Antibody variants against a YwpF-like protein

The starting design is an antibody Fv that sits mainly across the strands of a YwpF-like protein from Bacillales. All structures here are predicted, and the binding outcomes are computed from them rather than measured. Numbering is sequential along each chain.

Target: MKTFKLISLQVVEEDGLKEIALDDGLIINKEDEYSNWLIEAYTDKSYTRYFSDALDQQKELVVQAVITKKENDPAAFVTRVSSIKELENHISVLLEGSLKRTKSDYAELLLDSLLQSGMEGDVLLNEFKTKMKSKPGLAAVKK

Starting design: VH: QVQLQESGPGLVKPSETLSLTCTVSGFSVGSAYSHWVRQAPGKGLEWLGVILLIGIPDYNTPFTSRLTISVDTSKNQFSLKLSSVTAADTAVYYCARADFFVIDHWGQGTLVTVSS VL: EIVLTQSPDFQSVTPKEKVTITCRASQSVGRQLHWYQQKPDQSPKLLIKHATELHSGIPSRFSGSGSGTDFTLTINSLEAEDAATYYCQQTRGSSDTFGQGTKLEIK

In silico complex, binder last:
């Protein structure tokens, strides 16, 4: 079993990425026979409805997480909300799921995403250079 | 196999601090939710509190001023301290593990009697 | 605080009968409602999680239903070994509260 600091979390949605503003977070690779991962996201109570709706619908959430260091490439996970605990000013949201494997590196995924958005020429090059530094989450890791 | 075992003094004097330790095996204490639950003789289960994976506690409201739950990952243990005890705190104390907030394993329980 | 009220407090039952125990929450807990069995002088044991999911190793005569505020545990052909106290628990609020318990005895 391996435990990592959860630096950032984004949910892959139909029209882009939803940033989940974390106050704290943890991710565990259980290293069990099912290759399960557990994500605890500690967030403001304003996220209660969003995650409650996902739990009630048993909705699959594809998420992207930066783990351990801010500079690391995002990893993608196929998850479900397992439970929610409502605290005074926060919620703790548990996501259970598995690592979404991809063989493409981040640069290839980013370039494909920009091309699919219709970018060309100098605009494409400049946007690619900018985003290779900031390394935003990618909708292209979904499904 | 997952196991939890409570340990600590079975007799505590009024106004003193009740202190218990739960030693776990078959899992890392840092990989699951650590709970304390008690049961007064002939009464129902009373949830005391939990410590989240990120180390933040959530205590049952009547106990917020008296209760401390802590985790020692190096010893694979978590603990309970309940200050200013009275005879009303006489109970069997259970430590428990929860996976995704659902308690799925319980210790055998230890009776703590508060008496002068 | 979310209060869970079970009904009945006590029931004397005959083997092979169907038994129904209810749990009512003072406010919605969604499906974050779980059922436990406690036999005399034993630790509690998880039966049903998330209102309806049978825990691994629990006999299929046990089932759970409900969501929101009204929940039911059903035993569909009582066995003598089912004599125990049954508790519901919610895990949605800031305090994970238990119901007061329902004691089943065999006639």

Heavy-chain I54 and I56 lie against target Y42, while heavy-chain F100 and F101 meet target L94. Heavy-chain D99 forms a salt bridge with target K30, and heavy-chain D58 and light-chain D96 both pair with target K85. Light-chain residues 92 to 94 run alongside target K85 and E86.

Suppose heavy-chain G30S + I54T and light-chain Q32N were introduced. What would happen to binding? It is predicted to weaken, so the starting design remains the parent, the best design so far. The variant cannot be placed reliably. Threonine offers less nonpolar surface where heavy-chain I54 covers target D24, G25, L26 and Y42, and asparagine may fall short of light-chain Q32's hydrogen bond to the target I84 backbone. Heavy-chain G30 has no steady contact to lose.

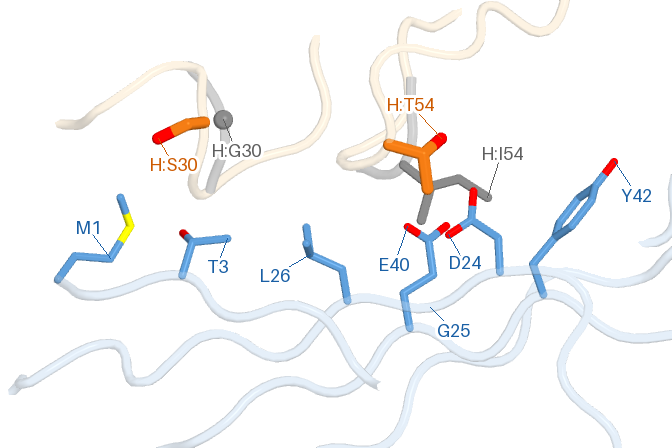
Heavy-chain I54T + G30S are overlaid on the parent's pose near target M1, D24 and Y42, with old side chains gray, new ones orange and target residues blue. Only one of the repeated predictions is pictured each time, with dashes for its possible hydrogen bonds; the discussion ignores those that don't recur across predictions.

How is the thermodynamic favourability of binding affected by heavy-chain L52W + F100Y and light-chain T91H? It goes down sharply in the prediction, and no dependable pose emerges. In the parent, heavy-chain L52 and light-chain T91 only graze the target, so larger rings may crowd them. Tyrosine also adds a hydroxyl where heavy-chain F100 meets nonpolar target L38 and L94. The three effects cannot be separated.

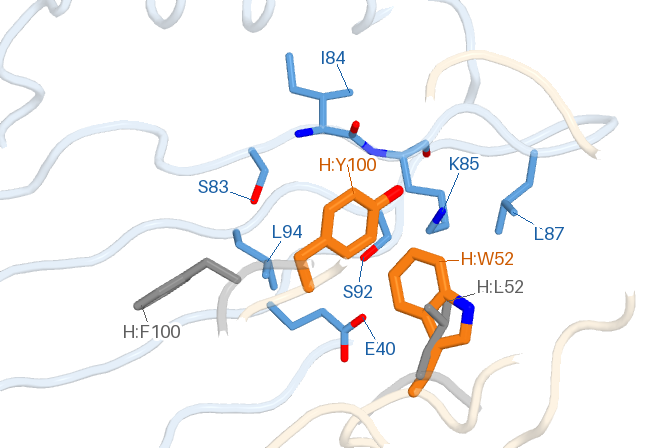
Heavy-chain F100Y + L52W are overlaid on the parent's pose near target E40, L87 and L94.

What is the expected binding outcome of heavy-chain D58V + light-chain T91N? Probably improved binding, and this variant becomes the parent. Heavy-chain V58 gives up the salt bridge to target K85 but keeps touching target L87, a plausible match for a nonpolar side chain. Light-chain N91, like the threonine, just brushes target I84 and K85. Elsewhere, heavy-chain L52 gains contact with target Y42 and heavy-chain F100 loses target L94. Neither substitution can be credited alone.

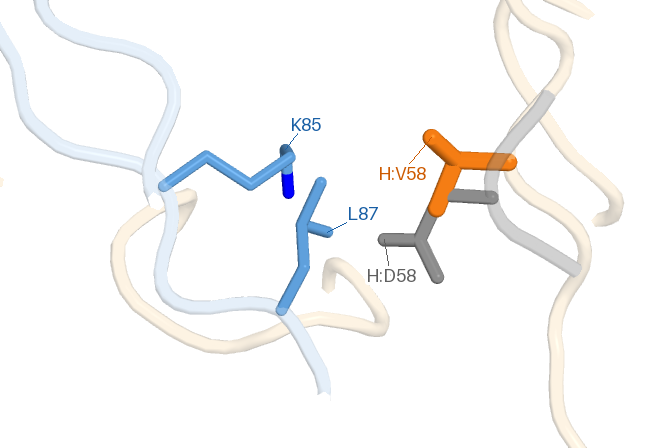
Heavy-chain D58V is shown beside target K85 and L87.

Is heavy-chain L52H + light-chain N91W affinity-enhancing, affinity-reducing or affinity-neutral? Strongly affinity-reducing, as computed, with no reliable pose. Histidine puts a polar ring where heavy-chain L52 rests on target Y42, and tryptophan may be too bulky beside target I84 and K85. The same two positions receive rings in the second trial, which suggests that at least one has little spare room.

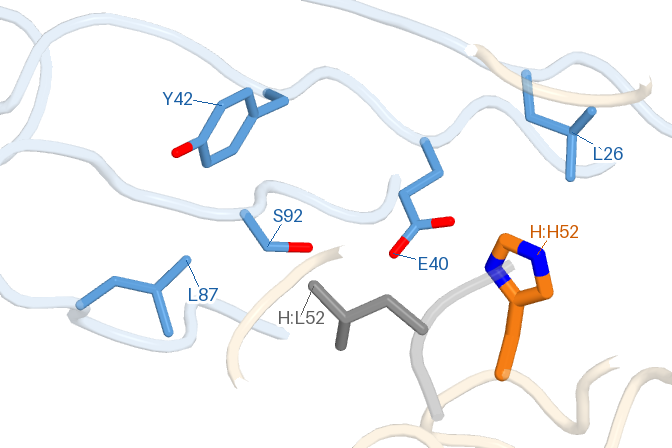
Heavy-chain L52H is shown among target E40, Y42 and L87.

Does the variant with heavy-chain L53N and light-chain R92D + S95G gain or lose affinity? It loses a great deal of predicted affinity, and its placement is uncertain. Light-chain R92 hydrogen-bonds to target S52 and forms a salt bridge with target E86, which aspartate would probably repel. Heavy-chain L53 lies against target I28, L38 and E40, a partly nonpolar patch that may suit asparagine less. Light-chain S95 makes no lasting contact.

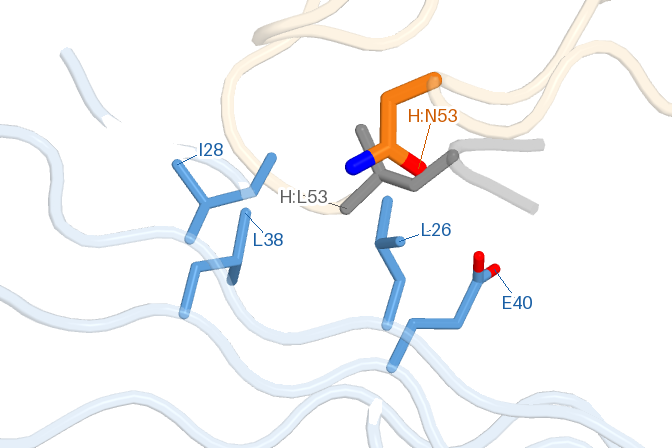
Heavy-chain L53N is overlaid on the parent's pose near target I28, L38 and E40.

What does heavy-chain F101L + light-chain G93D do to the strength of the complex? It greatly weakens the modelled complex, leaving no trustworthy pose. Leucine trims the side chain that touches target S83 and L94. Light-chain G93 bonds through its backbone to target K85, and adding a side chain could distort that stretch of loop. This trial does not show which substitution is responsible.

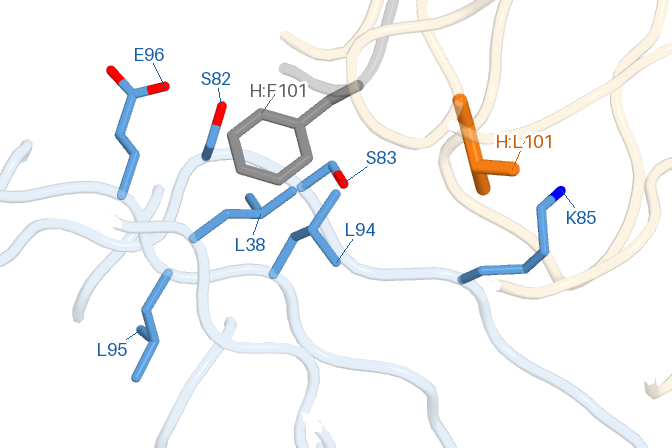
Heavy-chain F101L is overlaid on the parent's pose near target S83 and L94.

Suppose heavy-chain S31L and light-chain E53W + S94Q were introduced. What would happen to binding? It is expected to improve, and all three pass into the parent. Heavy-chain residue 31 moves from touching target M1 and I28 to touching M1 and T3, where leucine may bury more surface. Light-chain Q94 keeps the serine's backbone bond to target E86 and its contact with target L87. Light-chain residue 53 has no steady contact before or after, so the contacts do not settle the source of the gain.

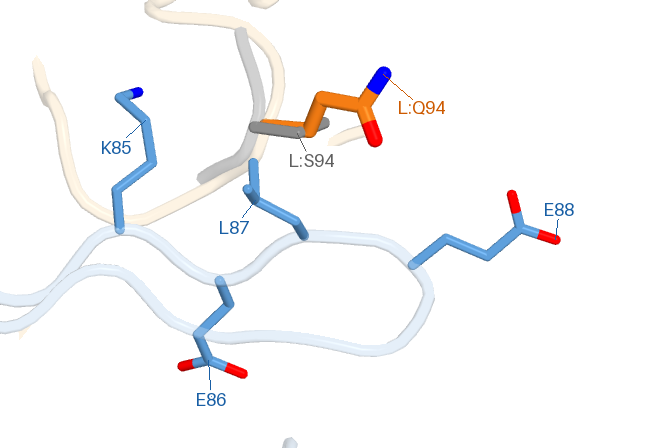
Light-chain S94Q is shown beside target E86, L87 and E88.

How is the thermodynamic favourability of binding affected by heavy-chain F101D? It goes up in the prediction, and the substitution is carried forward. The phenylalanine rests on target L94, whereas the aspartate meets target S83, and light-chain Q32 loses touch with target L55. A small polar side chain may suit the serine, though the contacts do not fully explain the result. The ring is evidently dispensable, which casts suspicion on light-chain G93D in the sixth trial.

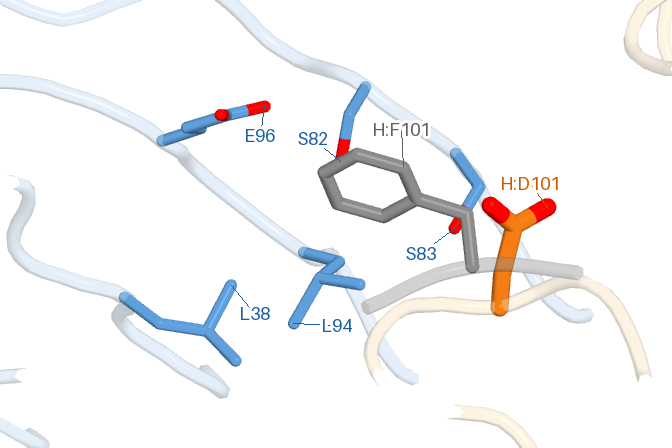
Heavy-chain F101D is shown with target S83, L94 and E96.

What is the expected binding outcome of heavy-chain I54T + V58L and light-chain R31N? Probably diminished binding, so the parent stays. Heavy-chain T54 adds a hydrogen bond to target E40 but loses target Y42, as does heavy-chain L52, and heavy-chain Y33 stops packing against target E40. Heavy-chain L58 and light-chain N91 gain contacts with target K85, while light-chain residue 31 remains marginal. The new contacts apparently fail to repay the lost packing.

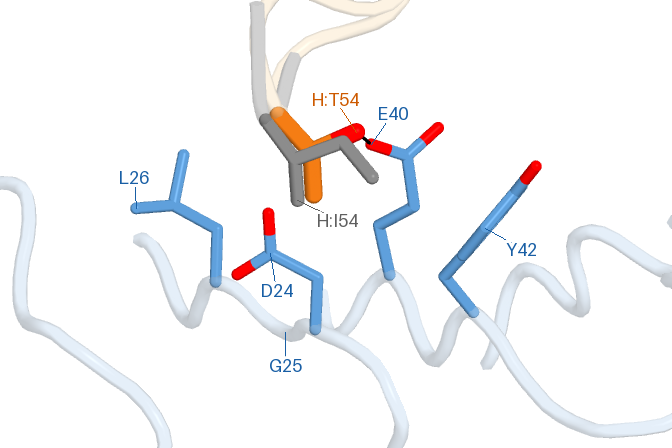
Heavy-chain I54T is shown with target D24, G25, E40 and Y42.

Is heavy-chain I54N affinity-enhancing, affinity-reducing or affinity-neutral? It is predicted to be affinity-reducing. Asparagine keeps the backbone hydrogen bond to target E40 but loses the isoleucine's packing against target D24, G25, E40 and Y42. Heavy-chain Y33 also loses its packing against target E40. This lone substitution, consistent with both threonine variants, suggests that the site needs nonpolar bulk.

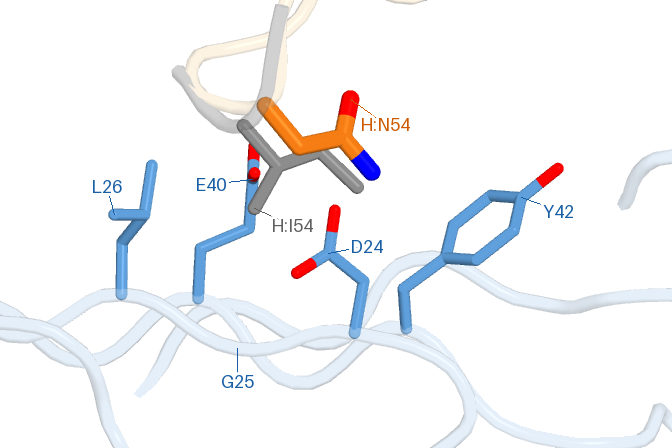
Heavy-chain I54N is shown with target D24, G25, E40 and Y42.

Does the heavy-chain D101T + light-chain R92H variant gain or lose affinity? It loses heavily in computed affinity and has no dependable pose. Histidine is shorter than arginine and mostly neutral, so it probably cannot both reach target S52 and pair with target E86. Threonine changes the side chain facing target S83, but its share of the loss is unknown.

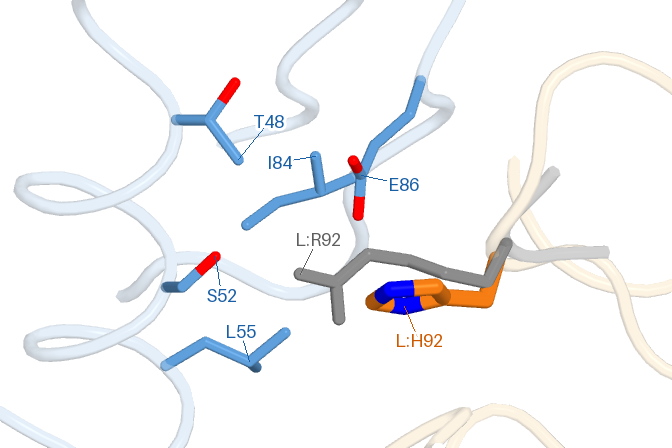
Light-chain R92H is overlaid on the parent's pose near target S52, I84 and E86.

What does light-chain R92A do to the strength of the complex? It weakens the predicted complex greatly. The hydrogen bond to target S52 disappears, along with the salt bridge and backbone bond to target E86, leaving only a faint touch on target I84. Light-chain Q94 also loses target L87, and heavy-chain L52 loses target Y42. The arginine seems to seat the wider interface, and its removal could account for the other losses involving this position.

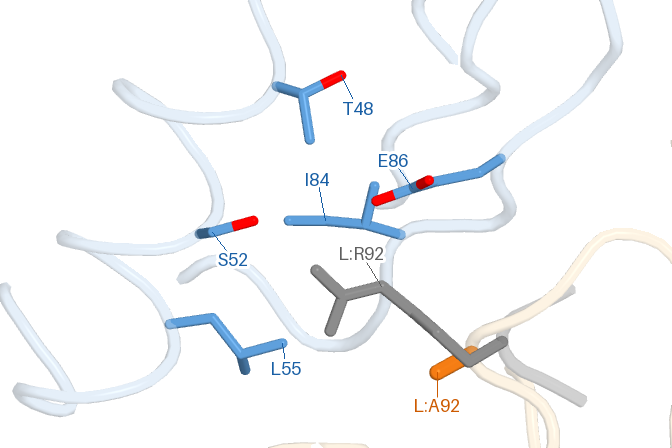
Light-chain R92A is shown with target S52, I84 and E86.

Suppose heavy-chain L31W and light-chain N91Y + R92I were introduced. What would happen to binding? It is expected to weaken severely, and the variant cannot be placed with confidence. Isoleucine cannot supply the arginine's side-chain bonds to target S52 and E86, which may be explanation enough. Tyrosine beside target I84 and K85, or tryptophan beside target M1 and T3, could add crowding.

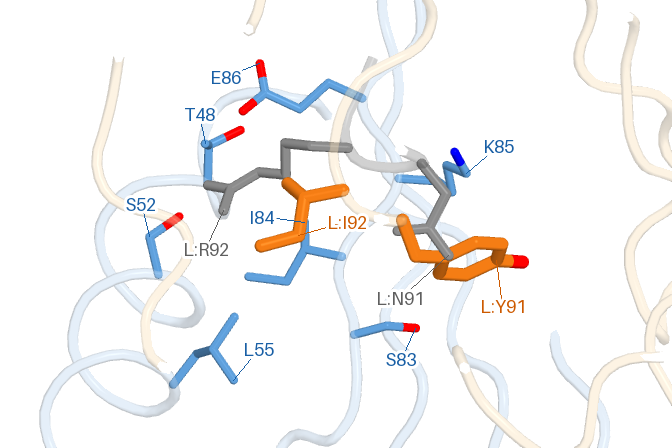
Light-chain R92I + N91Y are shown with target S52, I84, K85 and E86.

How is the thermodynamic favourability of binding affected by heavy-chain L31A + light-chain Q32R? It goes down in the model, and the parent stays. Heavy-chain A31 keeps target M1 but loses T3. Light-chain R32 bonds to the backbone of target S82 instead of I84, and trades packing at target S83 and I84 for L55. Light-chain R92 loses target S52 and I84, a cost that may outweigh new contacts by heavy-chain L52 and F100.

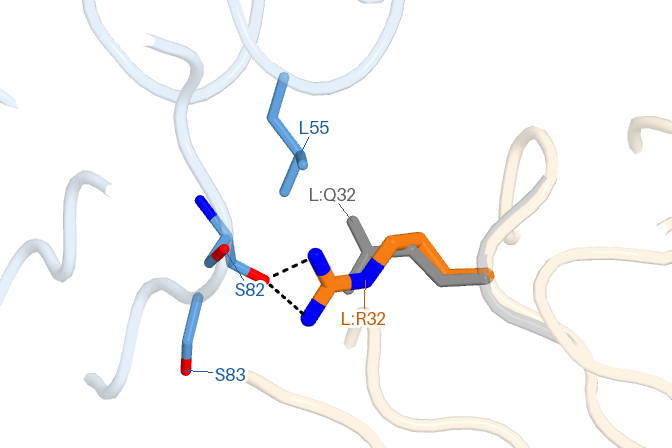
Light-chain Q32R is shown near target L55, S82 and S83, with the parent overlaid on the variant's pose.

The best design overall comes from the eighth trial and ranks far above the start in predicted binding. It carries heavy-chain S31L + D58V + F101D and light-chain E53W + T91N + S94Q.

Final design: VH: QVQLQESGPGLVKPSETLSLTCTVSGFSVGLAYSHWVRQAPGKGLEWLGVILLIGIPVYNTPFTSRLTISVDTSKNQFSLKLSSVTAADTAVYYCARADFDVIDHWGQGTLVTVSS VL: EIVLTQSPDFQSVTPKEKVTITCRASQSVGRQLHWYQQKPDQSPKLLIKHATWLHSGIPSRFSGSGSGTDFTLTINSLEAEDAATYYCQQNRGQSDTFGQGTKLEIK

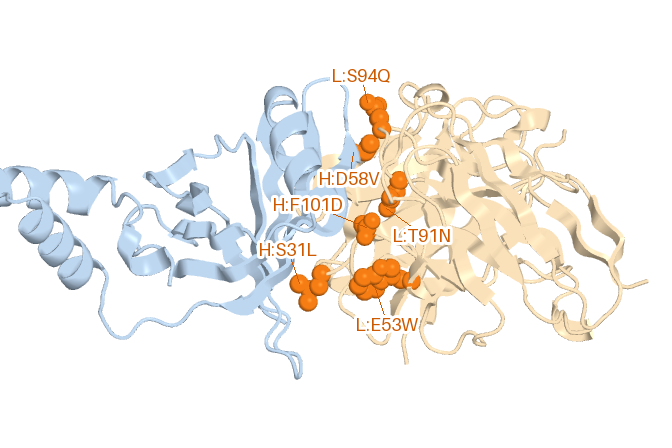
The whole final complex is shown with the target pale blue, the binder pale orange and side chains that differ from the start as orange spheres.

Against this target, the predictions most clearly favour arginine at light-chain 92, linking target S52 and E86, and a nonpolar side chain such as isoleucine at heavy-chain 54, covering target D24, G25 and Y42. They also prefer aspartate to phenylalanine at heavy-chain 101, beside target S83. Heavy-chain D99 and light-chain D96 pair with target K30 and K85, although no trial tests them.

Less certainly, because the substitutions come in groups, the predictions favour leucines at heavy-chain 31, 52 and 53, valine at heavy-chain 58, glutamine at light-chain 32 and glycine at light-chain 93. They disfavour rings at heavy-chain 52 and light-chain 91, polar replacements at heavy-chain 54 and, above all, giving up light-chain R92.